# Editing a nanobody against a GCN5 N-acetyltransferase

The target is a bacterial GCN5 N-acetyltransferase: MLPLLYKYYSSGIWLTDDERDLVGVAYFAPERMTEGTWNLYLIAIHPKYQKRGRGTALLAQIEKMLVERGERILLVETSGLESFKYVRDFYHKCGFEEEARIRDFYQVGEDKIVFRKVLVT

The starting nanobody binder, numbered sequentially along its chain: EVQLVESGGGTVQPGGSLRLSCEVSGTSSKIILRGWDRQAPGKQRELVATILGGSDINYADSVKGRFAISRDKDKNTVYLEMNNLKPEDTAVYYCDVVSDSSGYFLGEFSWGQGTQVTVSS

Computed backbone of the complex, before any changes:
């Protein structure tokens, strides 16, 4: 099991993945004006540890924490550009589904893609 | 390849002050998170302070009101002002960045070699 350093800030929760070194970090927070909807704003893994399932493991810990808290939905967004397909594939692999697309959100020709996962107990 | 060089560590008496600096270079990717973490002897690493995006600042509870994180946009430098230092602040302090070629969703987490801070009576 990956050791996690848990810290709560007023706007959200930071998790770290630390077995011997700081392997990764994530930041997620409640969506305003909702009951039980959260956003994953940042998930990052040190390049030395990438492609070893560490991103998937960190995300699974996030989901576990939110399920234990009784939360309902986890959202994450990324770019619709072809160069970001691997990010979209990562979220699909982790059980998220594309929920929305906002055309030209970041700039002309670059859509925002919103992924959604239902958190159930 | 992201390069981070920490400086400004040293030995101080309890109640003293230090200012840590971190120079960030070697990336054309947008930096979406800047921060500091620390590792005390025999302890796990813990996040101390972060700047998410341009202005969303967070602190660990143990350092709130004593530490201040800031950045110099022109020099791509991150600072940590440490005041009213206590023996439990003794640790190696690491500068952290998340650089992101894909926006705010799945980033690359990097840290430097660290700078030693020792608070001894």
């Amino acid at each position: 099991m990956l050791p996690l350093l848990y810290k709560y800030y007023s706007s959200g929760i930071w998790l770290t993945d630390d077995e011997r070194d700081l392997v990764g970090v994530a930041y997620f927070a409640p969506e305003r004006m909702t009951e039980g909807t959260w956003n994953l704003y940042l998930i990052a893994i040190h390049p030395k540890y990438q492609k070893r399932g560490r991103g998937t493991a960190l995300l699974a810990q996030i989901e576990k924490m939110l399920v234990e808290r009784g939360e309902r939905i986890l959202l994450v967004e990324t770019s619709g550009l072809e160069s970001f397909k691997y990010v979209r594939d990562f979220y699909h692999k982790c059980g998220f589904e594309e929920e929305a697309r906002i055309r030209d959100f970041y700039q002309v020709g670059e859509d925002k893609i919103v992924f959604r996962k239902v958190l159930v107990t | 390849e992201v390069q981070l060089v920490e400086s400004g560590g040293g030995t101080v008496q309890p109640g003293g002050s230090l200012r840590l600096s971190c120079e960030v270079s070697g990336t054309s990717s947008k930096i979406i998170l800047r921060g500091w973490d620390r590792q005390a002897p025999g302890k796990q690493r813990e996040l101390v302070a972060t700047i998410l995006g341009g202005s969303d600042i967070n602190y660990a509870d143990s350092v709130k009101g004593r530490f201040a994180i800031s950045r110099d946009k022109d020099k791509n430098t991150v600072y940590l002002e440490m005041n009213n230092l206590k023996p439990e602040d003794t640790a190696v302090y690491y500068c952290d960045v998340v650089s992101d070629s894909s926006g705010y969703f799945l980033g690359e987490f990097s840290w430097g070699q660290g700078t030693q801070v020792t608070v001894s009576s």

All structures and binding effects here are computational predictions, with no experimental measurement behind them.

## Mutant 1

Binder Leu33 (CDR1) packs against target Trp14 and Leu42, and Phe105 (CDR3) contacts target Glu77, Thr78 and Tyr91. Tyr59 and Asp96 only graze the target. What do p.Leu33Asn, p.Tyr59Arg, p.Asp96Asn and p.Phe105Tyr do?

The set is predicted to be neutral, so the starting design stays. Asn33 keeps only target Leu42, and Tyr105 loses the old contacts. A new hydrogen bond from the backbone of binder Gly107 to target Gln50 may compensate.

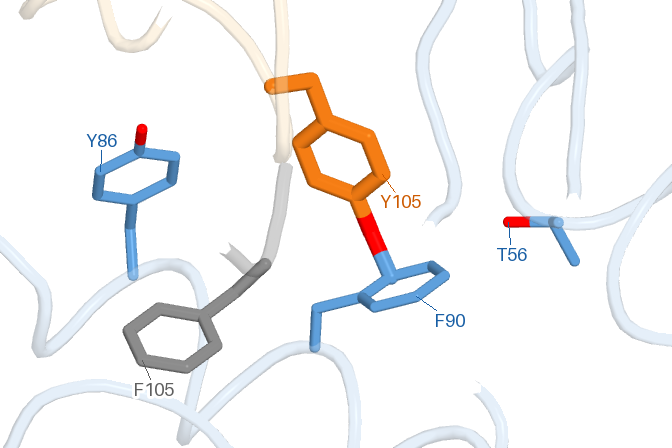
p.Phe105Tyr near target Tyr86 and Phe90, with the old binder overlaid on the new pose (old side chain gray, new orange, target blue). Dashes in these pictures mark polar contacts in a single prediction; the text counts only contacts that most of the models share.

## Mutant 2

In CDR3, Glu108 rests on target Pro47, and Phe109 covers target Leu22, Gly24, Val25, Ala44 and Ile45. Asp100 and Tyr104 make little or no contact. How does the binder fare with p.Asp100Glu, p.Tyr104Pro, p.Glu108Asp and p.Phe109Leu?

The modelled interaction gets stronger, making this the running best. Asp108 adds a hydrogen bond to target Gln50, which its shorter side chain may suit. Leu109 retains most of the hydrophobic packing and the backbone bond to target Ile45. No edit is isolated.

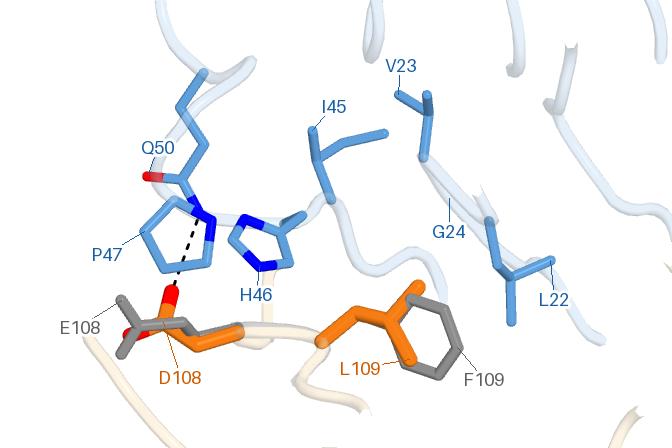
p.Phe109Leu and p.Glu108Asp with target Leu22, Ile45, Pro47 and Gln50.

## Mutant 3

Binder Asn58 (CDR2) brushes target Tyr9, Ser10 and Trp14, while Ser102 and Phe105 now graze target Tyr86 and Ile43, respectively. What follows from p.Asn58Ser, p.Ser102Lys and p.Phe105Tyr?

Computed binding hardly moves, and mutant 2 stays. Ser58 hydrogen-bonds to target Trp14, but Lys102 finds no steady partner and Tyr105 remains loosely engaged. Losing the bond from binder Arg45 to target Asp18 may offset the gain.

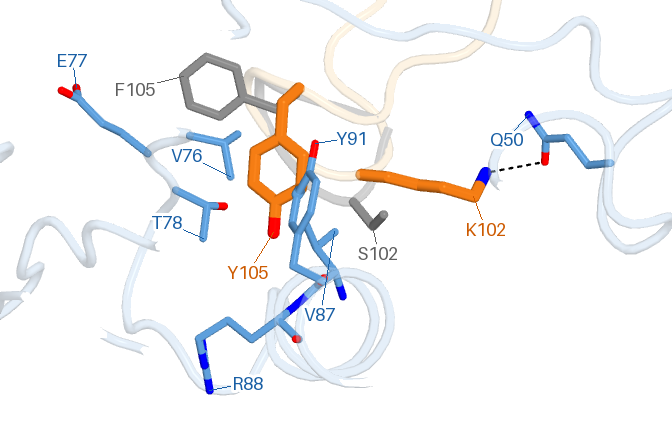
p.Phe105Tyr and p.Ser102Lys near target Gln50, Glu77 and Val87.

## Mutant 4

Binder Asp56 (CDR2) and Gly103 (CDR3) lack steady contacts, while Asp108 engages target Pro47 and Gln50. What is the effect of p.Asp56His, p.Gly103Ile and p.Asp108Leu?

The modelled interface deteriorates. His56 bonds to target Tyr27 and Ile103 packs on target Gln50, but Leu108 cannot supply the side-chain hydrogen bond to Gln50. That loss, or reduced loop flexibility without glycine, could outweigh the additions.

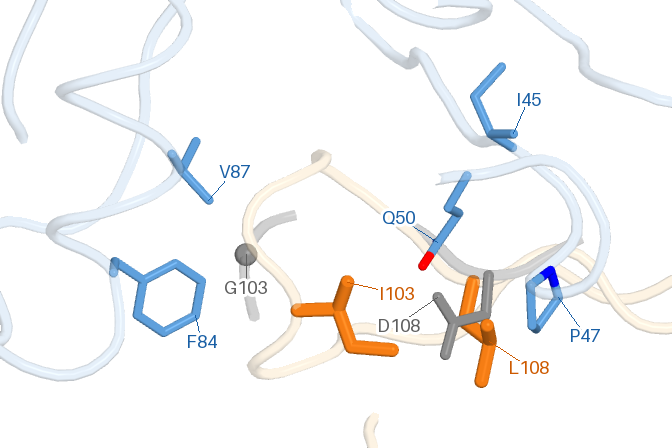
p.Asp108Leu and p.Gly103Ile beside target Pro47 and Gln50.

## Mutant 5

With neither binder residue steadily touching the target, what happens on making only p.Asp56Ala and p.Gly103Asp?

Computed binding goes down. Ala56 stays unengaged and Asp103 just brushes target Gln50, so contacts do not explain the drop. Glycine may permit a useful loop shape.

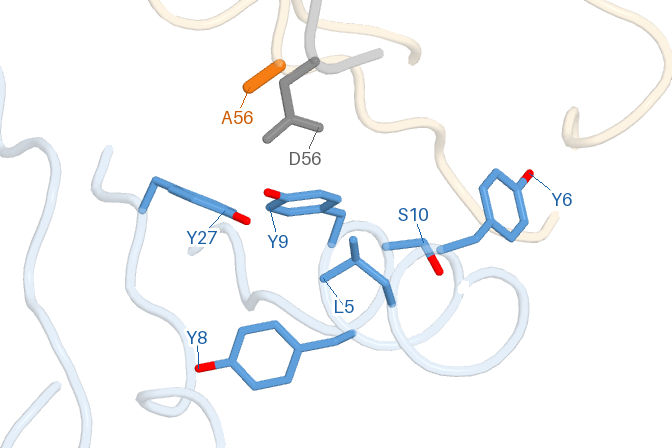
p.Asp56Ala near target Tyr8, Tyr9 and Tyr27.

## Mutant 6

Binder Leu33 lies against target Trp14 and Leu42, and Gly103 is free. How do p.Leu33Gln and p.Gly103Ser compare with the running best?

The pair is inferior by the score. Gln33 keeps both partners, and Ser103 grazes target Gln50 and Val87. Asn33 was tolerated in mutant 1, so polarity alone is a doubtful explanation, and replacing Gly103 is again a suspect.

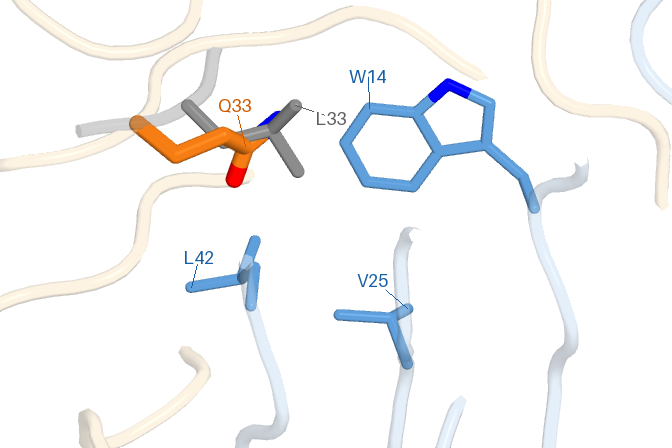
p.Leu33Gln against target Trp14, Val25 and Leu42.

## Mutant 7

Binder Leu33 packs on target Trp14 and Leu42, Asp56 is unengaged, and Asn58 and Ser102 touch only lightly. What comes of p.Leu33Arg, p.Asp56Arg, p.Asn58Ser and p.Ser102His?

The modelled interaction gets much weaker. His102 gains a backbone hydrogen bond to target Tyr86, but binder Leu47 leaves target Thr16. Arg33 holds the old contacts, possibly at the cost of putting charge on a hydrophobic patch.

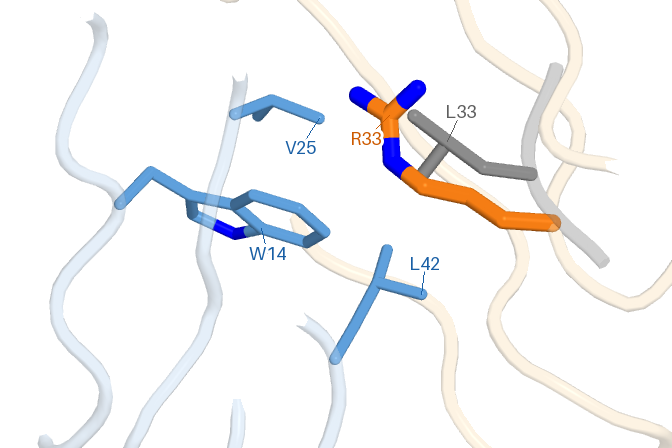
p.Leu33Arg against target Trp14, Val25 and Leu42.

## Mutant 8

Binder Ser102 grazes target Tyr86, Phe105 grazes target Ile43, and Leu106 grazes target Ile43 and Val87. What do p.Ser102Lys, p.Phe105Tyr and p.Leu106Gln produce?

They are predicted to be beneficial and are carried forward. Gln106 hydrogen-bonds to target Thr78, Tyr91 and the Glu77 backbone, which a leucine side chain cannot do. Tyr105 packs on target Tyr41 and Glu77 and pairs backbones with Ile43. Lys102 bonds to target Gln50 and lies along Tyr86 and Val87.

Mutant 3 contained Lys102 and Tyr105 without benefit. This points to Gln106 as an anchor, although that mutant also differed at position 58.

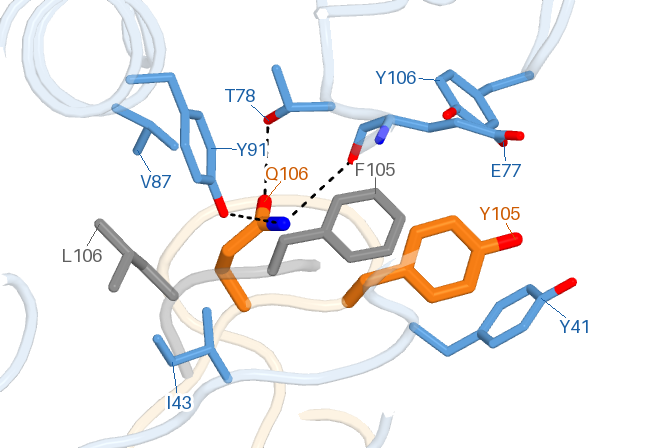
p.Phe105Tyr and p.Leu106Gln among target Tyr41, Glu77, Thr78 and Tyr91.

## Mutant 9

Binder Leu33 contacts target Trp14 and Leu42, Leu52 (CDR2) contacts target Trp14 and Tyr27, and Gly103 brushes target Phe84. Where do p.Leu33Ile, p.Leu52Glu and p.Gly103Arg lead?

Computed binding goes down sharply. The pose shifts, and Ile33 and Glu52 lose steady contact. Arg103 forms a salt bridge with target Glu110, apparently too little to replace the hydrophobic packing.

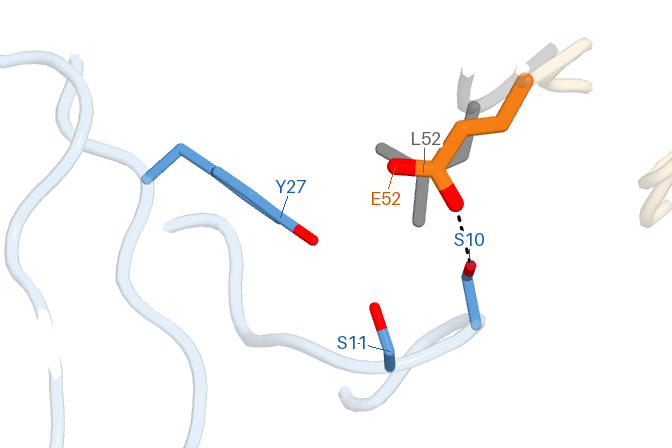
p.Leu52Glu near target Ser10, Ser11 and Tyr27, with the old binder overlaid on the new pose.

## Mutant 10

Binder Lys102 and Asp108 bond to target Gln50, Tyr105 packs on target Tyr41 and Glu77, and Gln106 bonds to target Glu77, Thr78 and Tyr91. What results from p.Lys102Arg, p.Tyr105Phe, p.Gln106Leu and p.Asp108Glu?

The combination is predicted to be deleterious. The binder repositions, Phe105 moves toward target Ile45 and Phe90, and Leu106 takes over the backbone pairing with target Ile43. All those side-chain hydrogen bonds disappear, a likely cause.

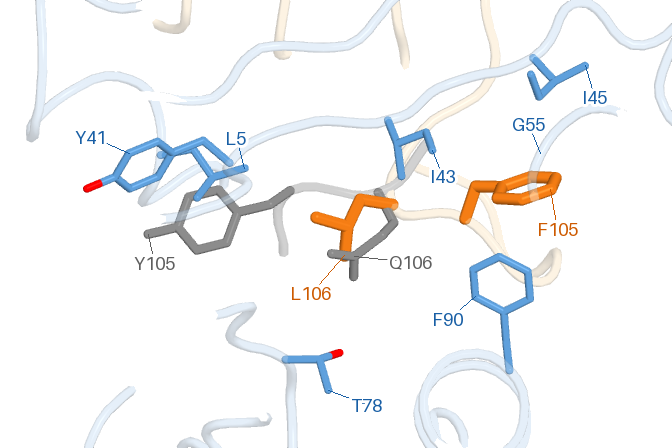
p.Gln106Leu and p.Tyr105Phe near target Ile43, Ile45 and Phe90.

## Mutant 11

Binder Ile57 (CDR2) is unengaged and Val98 (CDR3) rests on target Ala44. Lys102 contacts target Gln50, Tyr86 and Val87, and Tyr105 contacts target Tyr41, Ile43 and Glu77. What about p.Ile57Thr, p.Val98Leu, p.Lys102Arg and p.Tyr105Val?

This mutant is far inferior by the score. Its placement is too uncertain to read contacts, so crowding by Leu98 and the loss of the Tyr105 ring are only guesses.

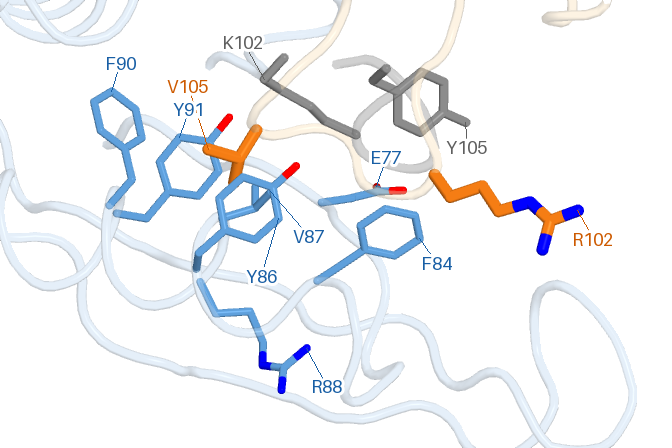
p.Tyr105Val and p.Lys102Arg overlaid on the earlier design's pose, near target Glu77, Tyr86 and Val87.

## Mutant 12

Binder Leu52 packs on target Trp14 and Tyr27, Asp96 grazes target Leu22, and Gly107 pairs backbones with target Ile43. How does the interface respond to p.Leu52Met, p.Asp96Met and p.Gly107Tyr?

The modelled interface deteriorates severely. In a shifted pose, Met52 disengages and Tyr107 packs on target Leu42 and Ala44 without the backbone bond. A bulky ring probably keeps the loop from lying close to this strand.

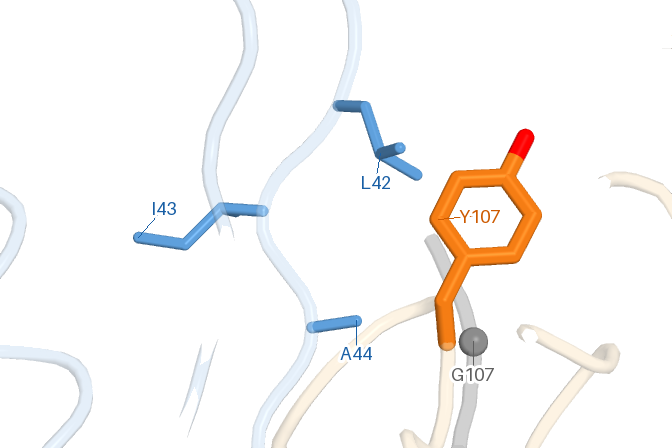
p.Gly107Tyr beside target Leu42, Ile43 and Ala44.

## Mutant 13

Binder Leu33 sits on target Trp14 and Leu42, Gln106 bonds to target Glu77, Thr78 and Tyr91, and Gly107 to target Ile43. What changes with p.Leu33Tyr, p.Gln106Ser and p.Gly107Met?

The modelled interaction gets weaker. Tyr33 keeps its partners, but the pose moves. Ser106 packs on target Phe84, perhaps too short for the former bonds, and Met107 loses the backbone pairing, as Tyr107 did.

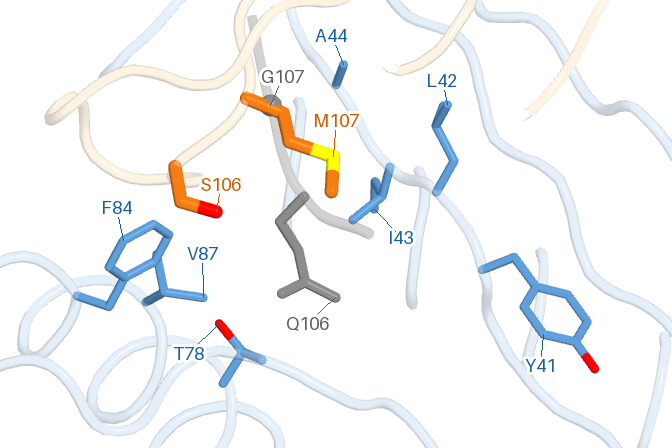
p.Gln106Ser and p.Gly107Met near target Ile43, Thr78 and Phe84, with the old binder overlaid on the new pose.

## Mutant 14

Binder Ile32 (CDR1) packs on target Leu42, and Asn58 skims target Tyr9, Ser10 and Trp14. What do p.Ile32Leu and p.Asn58His bring?

Computed binding goes up, and this becomes the running best. Leu32 keeps the same partner, while His58 packs on target Trp14 and Tyr27. Its ring plausibly suits these aromatics, though neither edit is tested alone.

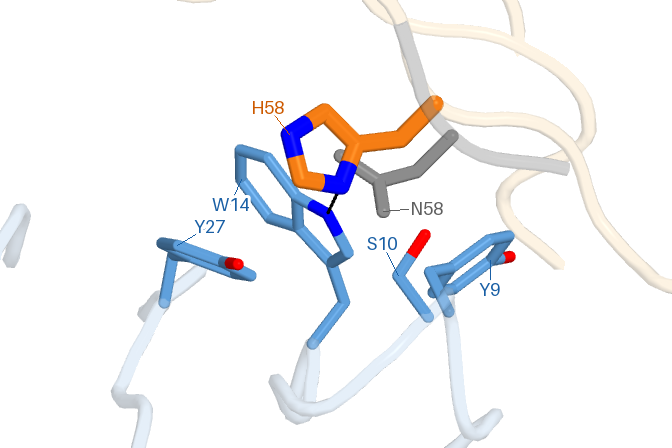
p.Asn58His beside target Trp14 and Tyr27.

## Mutant 15

Binder Leu32 touches target Leu42, Leu52 touches target Tyr27 and Leu42, and Ser101 skims target Phe84 and Tyr86. Leu109 covers target Leu22, Gly24, Val25 and Ala44 through His46. What follows from p.Leu32Ser, p.Leu52Ile, p.Ser101Pro and p.Leu109Val?

The set is predicted to be strongly deleterious. Pro101 packs on target Phe84 and Ile52 moves to target Trp14, but Ser32 loses contact and Val109 misses target Leu22, Gly24 and Val25. The smaller side chains probably leave hydrophobic surface uncovered.

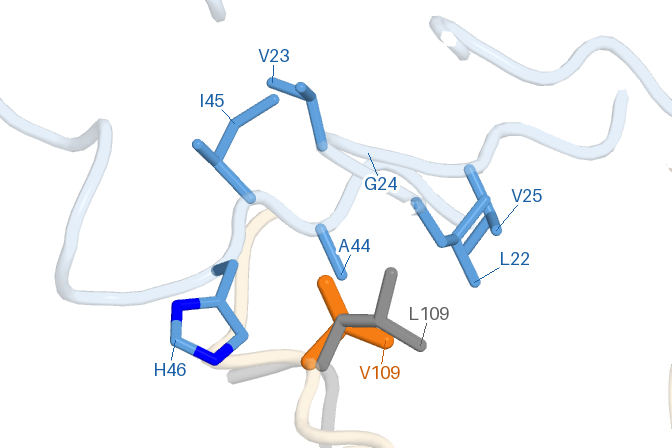
p.Leu109Val among target Leu22, Val25, Ala44 and His46.

## What the predictions favor

The overall best is mutant 14, which inherits the edits of mutants 2 and 8. It is far superior to the start by the score, with a moderately confident predicted interface: EVQLVESGGGTVQPGGSLRLSCEVSGTSSKILLRGWDRQAPGKQRELVATILGGSDIHYADSVKGRFAISRDKDKNTVYLEMNNLKPEDTAVYYCDVVSESKGPYQGDLSWGQGTQVTVSS

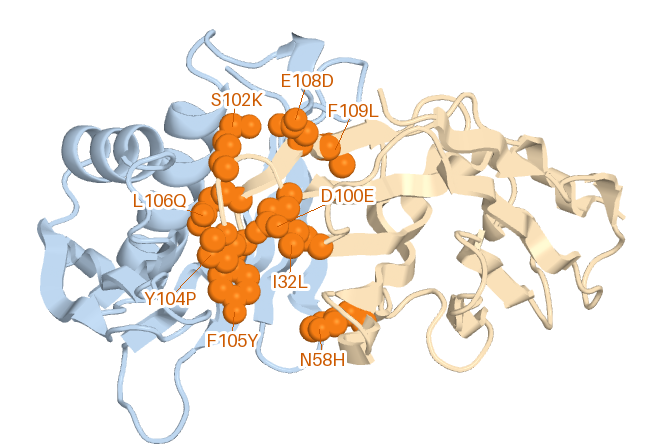
The whole final complex, target pale blue and binder pale orange, with side chains that differ from the start as orange spheres.

The predictions favor a CDR3 that pairs backbones with target Ile43 and Ile45, with glycine at binder 107 and a hydrophobe as large as leucine at 109. Polar partners belong alongside: Gln106 for target Glu77, Thr78 and Tyr91, and Asp108 for target Gln50. Binder Tyr105 supplies a ring against target Tyr41, and Lys102 a long chain along target Tyr86 and Val87.

Target Trp14, Tyr27 and Leu42 appear to prefer leucines at binder 32, 33 and 52 and a ring at 58. The unchanged framework residues Leu47 and Trp111 cover target Trp14 and Leu22, respectively.

Because edits come in groups, the cautions are inferences: avoid charge at binder 33 or 52, bulk at 107, shorter side chains at 32, 106 or 109, and replacing Gly103.